Designing a nanobody against a DUF4878 domain-containing protein

A methionine at the end of a helix offers its flexible, sulfur-bearing side chain at the site on our target, a DUF4878 domain-containing protein. Our binder is a nanobody, numbered sequentially along its chain, as is the target. All structures and binding effects here come from prediction, not measurement.

Target sequence: MKHLVICSLVLLFISCSQTKNLSPAETATIVAKSFFTKDEPVLKKHTTAEGYSSLITVQNMMPDSDKVIEVEILDEAIDKEIAWVKYKTTYDGKPGVFKLVKDNGQWMVTSKGPRERGPF

Starting nanobody: AVQLQASGGGFVQPGGSLRLSCAASGFTSSNVYMGWFRQAPGKEREFVSAIDLSSGSTYYADSVKGRFTISRDNSKNTVYLQMNSLRAEDTATYYCAALELDPSSSVADVVNLYWGQGTQVTVSS

Here is the predicted structure of the unmutated complex.
């Protein structure tokens, strides 16, 4: 729901920002898109230090791409301050699972251990 | 379990050379990337170089291109970083990393990223 989309004015539009309370699925969408489009500032903003380190490692190995990246959320599970989001993108059509943690009230994609597959 | 053992760091004068090695064991996939990252005090870890162990394709950060060469010896599961024309700004702790890719999963689904211990490279006159 857009609060103050009704804001109607530039000043009220700024005060209507919803970015600080993004859902796990919304955060995962931003992270997947920024990863595949190599938008490092956005990727860093929505990942823990460990998550960013993992994702930027792989991103540095990928060739540049002009593809339009669309993200499909396949499933979401929230358990207290941990969340899991299953997604796929038009980049390769393959599913992935992000682990998210809540950090200072914001969901952030973090790193997974070798056997952490989530509830899916 | 995958284990990475990095070695070859040391002290060297500007313009000198060093060769880093990263010996790996425990891969269960033939689709593996290995590479080097570095971190200077007070700075973020940054990419240096990587190699696709199956194809031999190599990648370099712009700051090291032409001076550093990554290579492999698949018979020993070892990757080398030959560092030539070293500069003071190359001073950092160097870390070996390995990524096992799962062909059935998104490349962004990073579950098999492994890090070795750091090895110190110090370039000073």
């Amino acid at each position: 729901m857009k609060h103050l989309v009704i804001c109607s004015l530039v000043l009220l539009f700024i005060s209507c920002s919803q970015t600080k309370n993004l859902s796990p699925a919304e955060t995962a969408t931003i992270v997947a898109k920024s990863f595949f489009t190599k938008d490092e500032p956005v990727l860093k903003k929505h990942t823990t230090a460990e998550g960013y380190s993992s994702l930027i490692t792989v991103q540095n190995m990928m060739p540049d791409s002009d593809k339009v990246i669309e993200v499909e959320i396949l499933d979401e599970a929230i358990d207290k301050e941990i969340a899991w989001v299953k997604y796929k993108t038009t980049y390769d059509g393959k599913p992935g699972v992000f682990k998210l943690v809540k950090d200072n009230g914001q969901w952030m994609v973090t790193s997974k251990g070798p056997r952490e597959r989530g509830p899916f | 379990a995958v284990q990475l053992q990095a070695s070859g760091g040391g002290f060297v004068q500007p313009g000198g050379s060093l060769r880093l090695s990263c010996a790996a064991s425990g891969f269960t996939s033939s689709n593996v990337y290995m590479g080097w990252f570095r971190q200077a005090p007070g700075k973020e870890r940054e990419f240096v170089s990587a190699i696709d162990l199956s194809s031999g394709s190599t990648y370099y950060a712009d700051s090291v291109k032409g001076r550093f060469t990554i290579s492999r010896d698949n018979s020993k599961n070892t990757v080398y970083l030959q560092m030539n024309s070293l500069r003071a700004e190359d001073t950092a702790t160097y870390y070996c990393a390995a990524l096992e890719l799962d062909p059935s999963s998104s490349v962004a689904d990073v579950v098999n990223l492994y890090w070795g211990q750091g090895t110190q490279v110090t370039v000073s006159s």

Initially, the binder's framework and its CDR1 and CDR2 loops meet target Thr57, Asn60 and that methionine, Met61, while CDR3 reaches target Phe35, Phe36 and Lys112. Each design modifies the template, meaning the best binder so far.

How is predicted binding affected by Tyr59Met in CDR2? It isn't, really. The tyrosine only grazes target Met61 and Pro63, whereas methionine rests against Met61 and Met62, but binder Glu44 loses its salt bridge to target Lys44. The template stays.

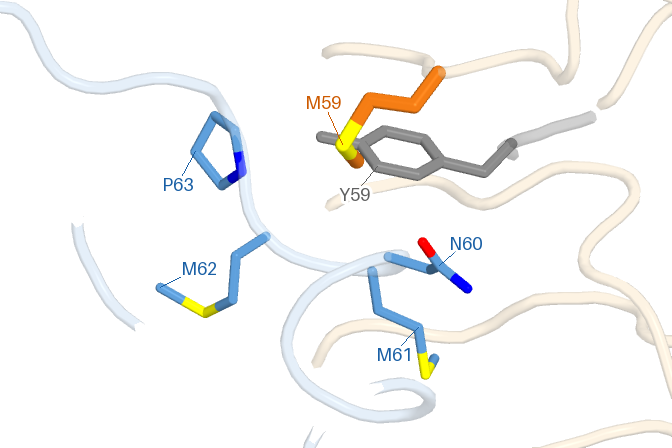
Tyr59Met, with the old side chain gray, the new one orange, and target Met61, Met62 and Pro63 blue. Only one of the repeated predictions is pictured each time, with dashes for its possible hydrogen bonds; the discussion ignores those that don't recur across predictions.

Is complex formation predicted to be favoured or disfavoured by Tyr59Leu + Val107Ile + Val111Asp? Favoured, and this becomes the template. Leu59 meets target Met61. In CDR3, Ile107 trades target Phe35 for Val58, while Asp111 turns a marginal contact into a salt bridge with target Lys112 and a hydrogen bond to the Arg115 backbone. An acid plausibly suits this basic loop, though the three replacements share the credit.

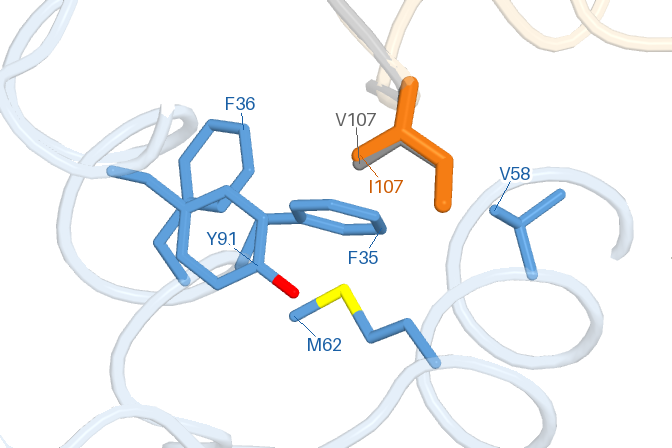
Val107Ile beside target Phe35, Phe36, Val58, Met62 and Tyr91.

Assume Ala108Leu is introduced in CDR3. Is binding predicted to drop? No, it's predicted to rise, and we keep the replacement. Alanine touches target Phe35 and Phe36; leucine also reaches Ala32, Tyr87 and Phe98, apparently filling a largely aromatic pocket.

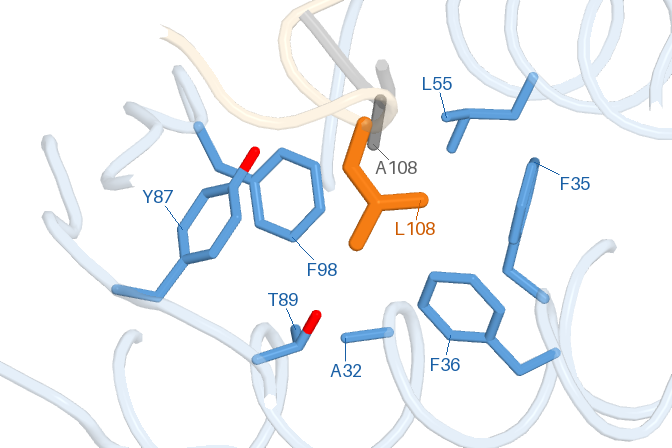
Ala108Leu among target Ala32, Phe35, Phe36, Tyr87 and Phe98.

How would binding shift with Tyr33Val + Asp109Leu + Leu113Phe? It is expected to weaken greatly. In CDR1, position 33 switches from target Met62 to Met61; in CDR3, Phe113 adds target Ser54. Leu109 forfeits salt bridges to target Lys112 and Arg117, a likely cost that this design cannot isolate.

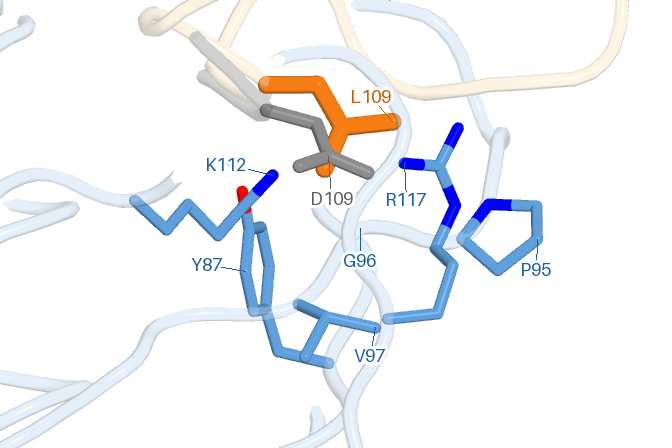
Asp109Leu near target Gly96, Lys112 and Arg117.

How does Asp102Glu in CDR3 affect modelled binding? Hardly at all, so the template stands. Aspartate has no lasting partner, and the longer glutamate reaches target Arg115. Perhaps that salt bridge only repays the cost of shedding water.

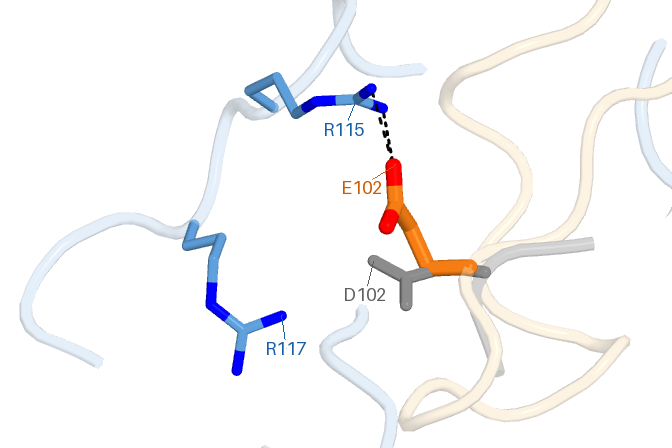
Asp102Glu with target Arg115 and Arg117.

Does Ile107Tyr favour or disfavour the complex? It strongly disfavours it, by prediction. Tyrosine keeps target Met62, Tyr91 and a backbone hydrogen bond to Asp92, but loses Phe36 and Val58. Its long ring probably fits less well than a compact, branched chain.

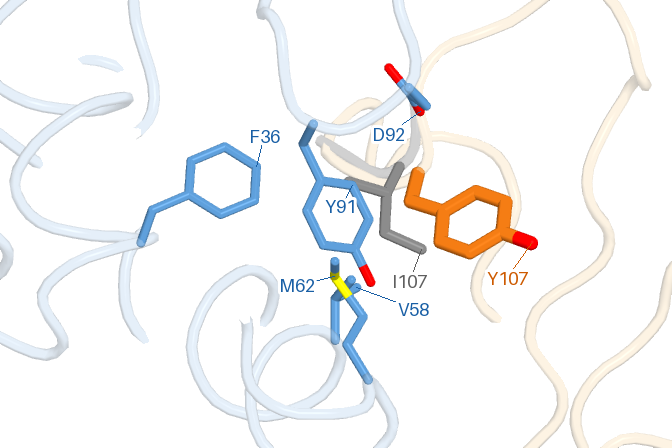
Ile107Tyr with target Phe36, Val58, Met62, Tyr91 and Asp92.

Suppose we introduce Asp52Ile in CDR2. Is binding predicted to fall? No, it stays about level, and the template is unchanged. Neither side chain holds a steady contact with the target.

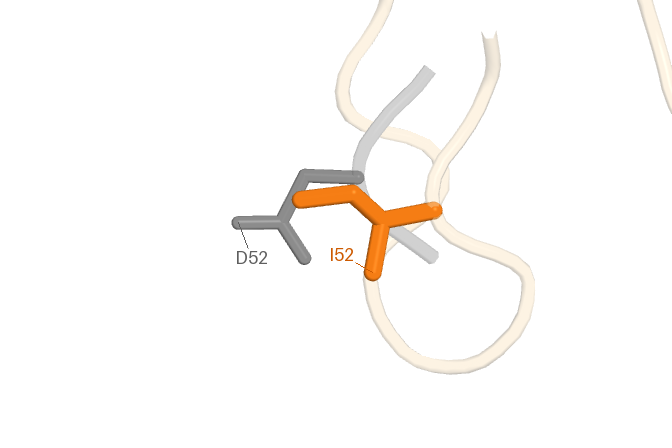
Asp52Ile, with no target residue near enough to draw.

How would binding shift if CDR3 took on Leu99Gly? It is predicted to weaken. Leucine lies against target Val58, while glycine merely brushes Met61, presumably leaving that nonpolar surface less well covered.

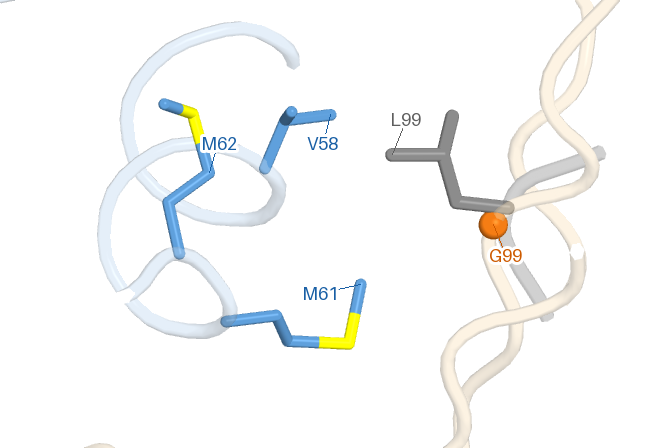
Leu99Gly near target Val58, Met61 and Met62.

How is computed binding affected by Leu108Gln? Very negatively. Glutamine retains the target's four aromatic contacts and loses Ala32. The likely trouble is chemistry: burying a polar amide among rings costs hydrogen bonds to water.

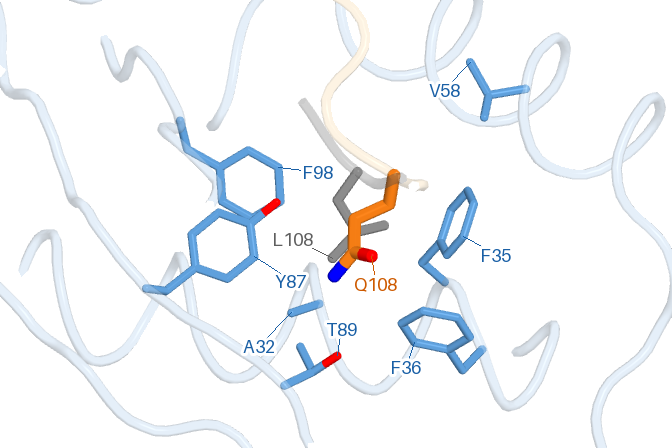
Leu108Gln among target Ala32, Phe35, Phe36, Tyr87 and Phe98.

Is the modelled complex favoured or disfavoured by Ser105Tyr in CDR3? Favoured, and tyrosine joins the template. Serine scarcely reaches the target, whereas tyrosine settles against its Pro95 and Arg117. A broad aromatic face plausibly suits both the proline ring and arginine's flat tip.

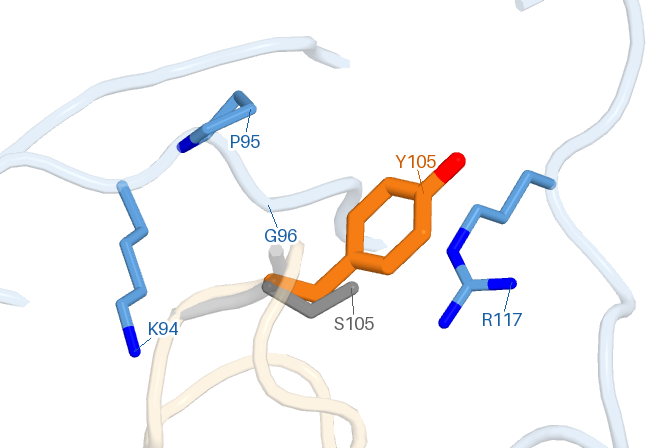
Ser105Tyr beside target Pro95 and Arg117.

Assume Tyr105Thr + Ile107Pro + Leu108Ala is introduced. Is binding predicted to drop? Yes, steeply. Thr105 only skims target Pro95 and Arg117, and Ala108 gives up target Ala32 and Tyr87. Pro107, lacking a backbone NH, loses the hydrogen bond to target Asp92. Two earlier gains are undone, so proline's own cost is unknown.

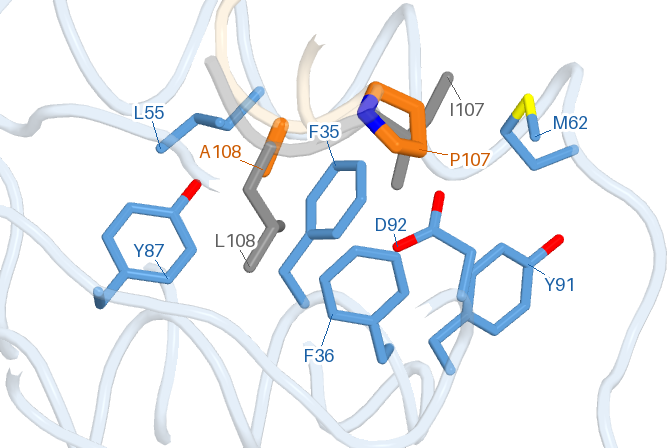
Leu108Ala and Ile107Pro with target Phe35, Phe36, Tyr87, Tyr91 and Asp92.

How would binding shift with Ser106Asn + Leu108Tyr + Asp111Trp, all in CDR3? It is expected to weaken sharply. Asn106 preserves the backbone pairing with target Pro95. Tyr108 leaves target Ala32, Tyr87 and Phe98 for Tyr91 and Pro63, as though too large for the pocket, and Trp111 loses a salt bridge to target Arg117. Either loss could matter.

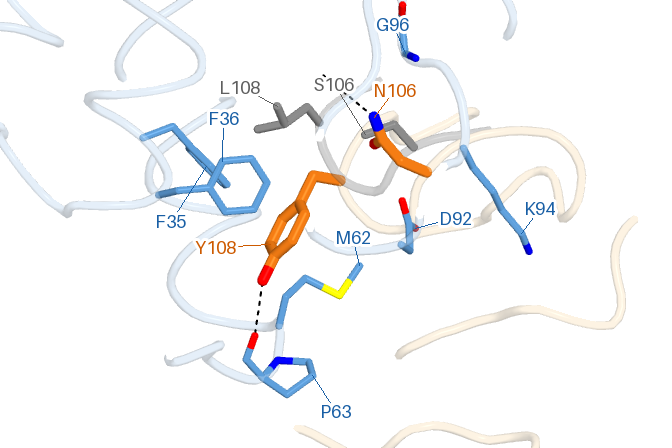
Leu108Tyr and Ser106Asn with target Phe35, Phe36, Pro63 and Lys94.

How is predicted binding affected by Gly35Met + Ser104Asp + Leu113Gln? Very negatively. In CDR1, Met35 reaches target Thr57 and Met61, but binder framework residues Phe37 and Phe47 lose that methionine, suggesting crowding. Position 104 stays peripheral, and Gln113 exchanges packing against target Ser54 and Thr57 for hydrogen bonds to Ser53 and Thr57. We cannot separate these effects.

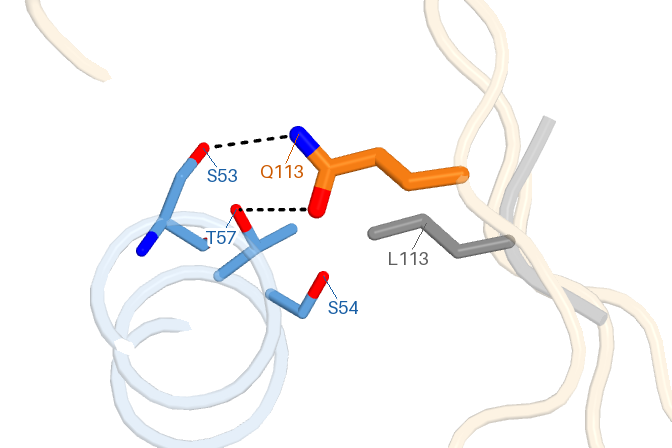
Leu113Gln beside target Ser53, Ser54 and Thr57.

Is complex formation favoured or disfavoured by Leu108Val? Heavily disfavoured, in the prediction. Valine keeps target Phe35, Phe36 and Phe98 but falls short of Ala32 and Tyr87. Being nonpolar seems insufficient without leucine's reach.

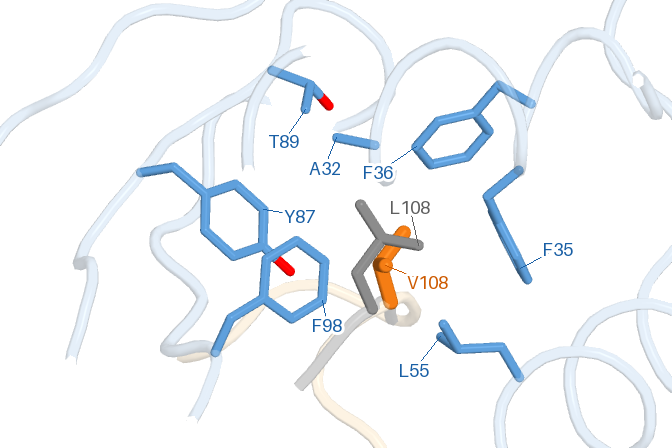
Leu108Val among target Ala32, Phe35, Phe36, Tyr87 and Phe98.

Suppose we make Asp109Asn. Is binding predicted to drop? Yes. Asparagine has nearly the same shape and hydrogen-bonds to target Lys112 and the Val97 backbone, but the salt bridges to Lys112 and Arg117 disappear. The charge itself appears to matter.

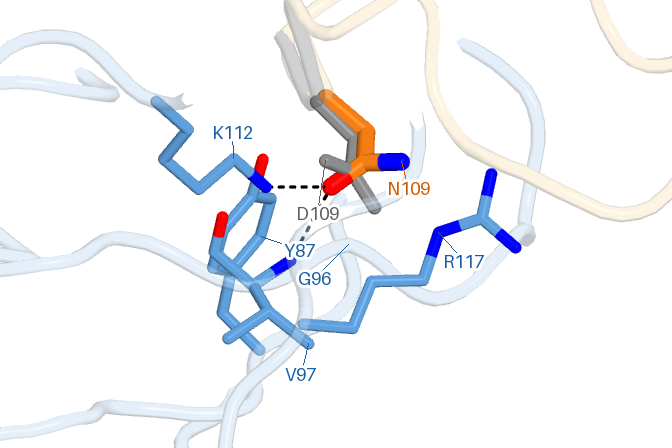
Asp109Asn with target Val97, Lys112 and Arg117.

How would binding shift if the binder took on Leu59Tyr + Ser104Gly + Tyr105Arg? It is predicted to weaken greatly. Tyr59 loses target Met62, and position 104 remains marginal. Arg105 abandons target Pro95 and brings positive charge near Lys112 and Arg117, while binder Asp109 loses its bridge to the latter. Repulsion is a plausible contributor.

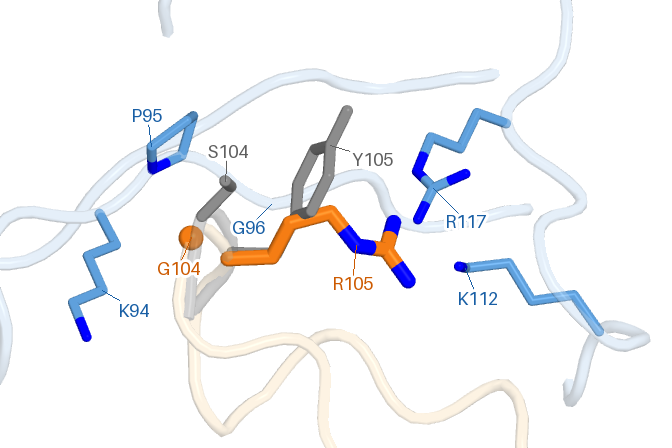
Tyr105Arg and Ser104Gly near target Pro95, Lys112 and Arg117.

How does Asp109Leu alone affect modelled binding? Very negatively. Leucine leans on target Val97 and Arg117 but forms neither salt bridge. Its penalty exceeds asparagine's, suggesting that polarity partly compensates for missing charge.

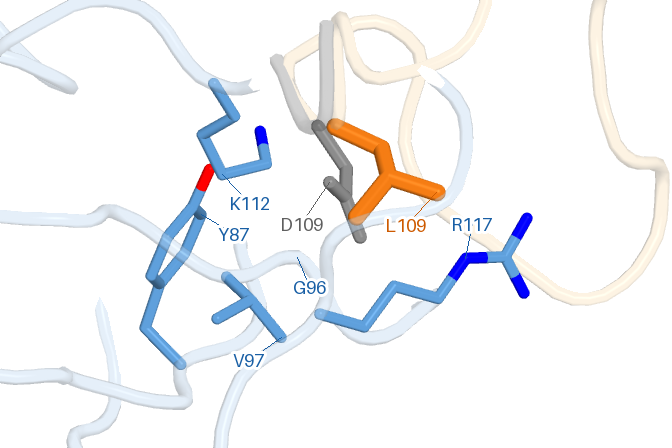
Asp109Leu with target Tyr87, Val97, Lys112 and Arg117.

Is the predicted complex favoured or disfavoured by Ala50Phe in CDR2? Strongly disfavoured. Alanine touches target Met61; phenylalanine meets Thr57 instead, and binder Phe37 loses target Thr57, Asn60 and Met61. The added bulk seems to push the framework off the helix.

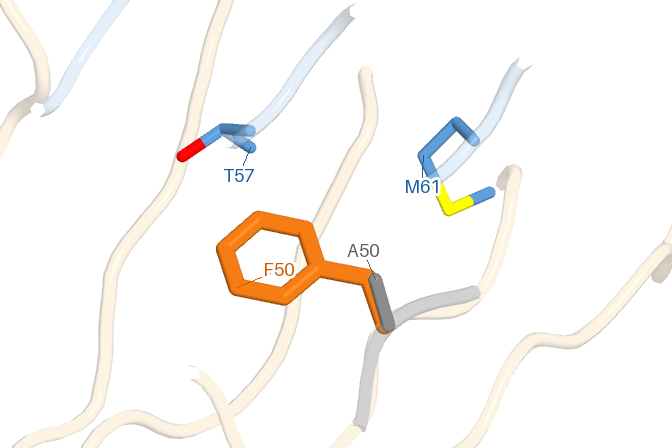
Ala50Phe near target Thr57 and Met61, with the old binder laid onto the new pose.

The best design carries Tyr59Leu + Ser105Tyr + Val107Ile + Ala108Leu + Val111Asp. It is predicted to bind far better than the starting nanobody, with a confidently modelled interface.

Final sequence: AVQLQASGGGFVQPGGSLRLSCAASGFTSSNVYMGWFRQAPGKEREFVSAIDLSSGSTLYADSVKGRFTISRDNSKNTVYLQMNSLRAEDTATYYCAALELDPSYSILDVDNLYWGQGTQVTVSS

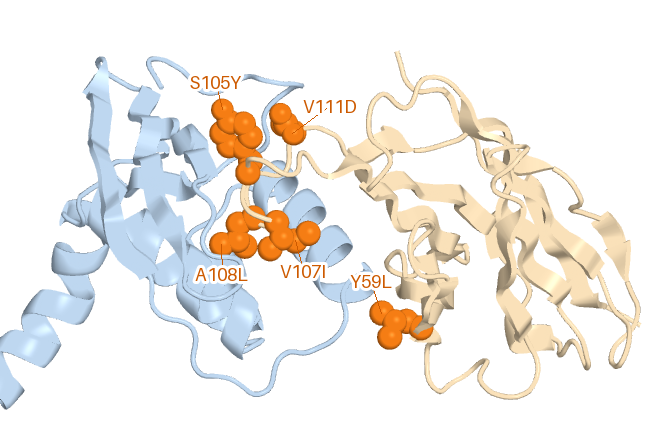
The whole final complex, target pale blue and binder pale orange, with side chains that differ from the start as orange spheres.

So what does this target want? The predictions favour a CDR3 with leucine at 108 in the aromatic pocket, where shorter or polar side chains fare worse. They favour compact isoleucine at 107, tyrosine at 105 against target Pro95 and Arg117, and leucine at 99 over target Val58. Facing target Lys112 and Arg117, they prefer aspartate at 109 and probably at 111, although 111 is never changed alone.

They also favour a small residue at 50, and perhaps at 35, leaving binder Phe37 and Phe47 against target Met61. They argue against crowding that helix, putting tyrosine at 107, removing the charge at 109 and, more tentatively, bringing positive charge toward the target's basic loop.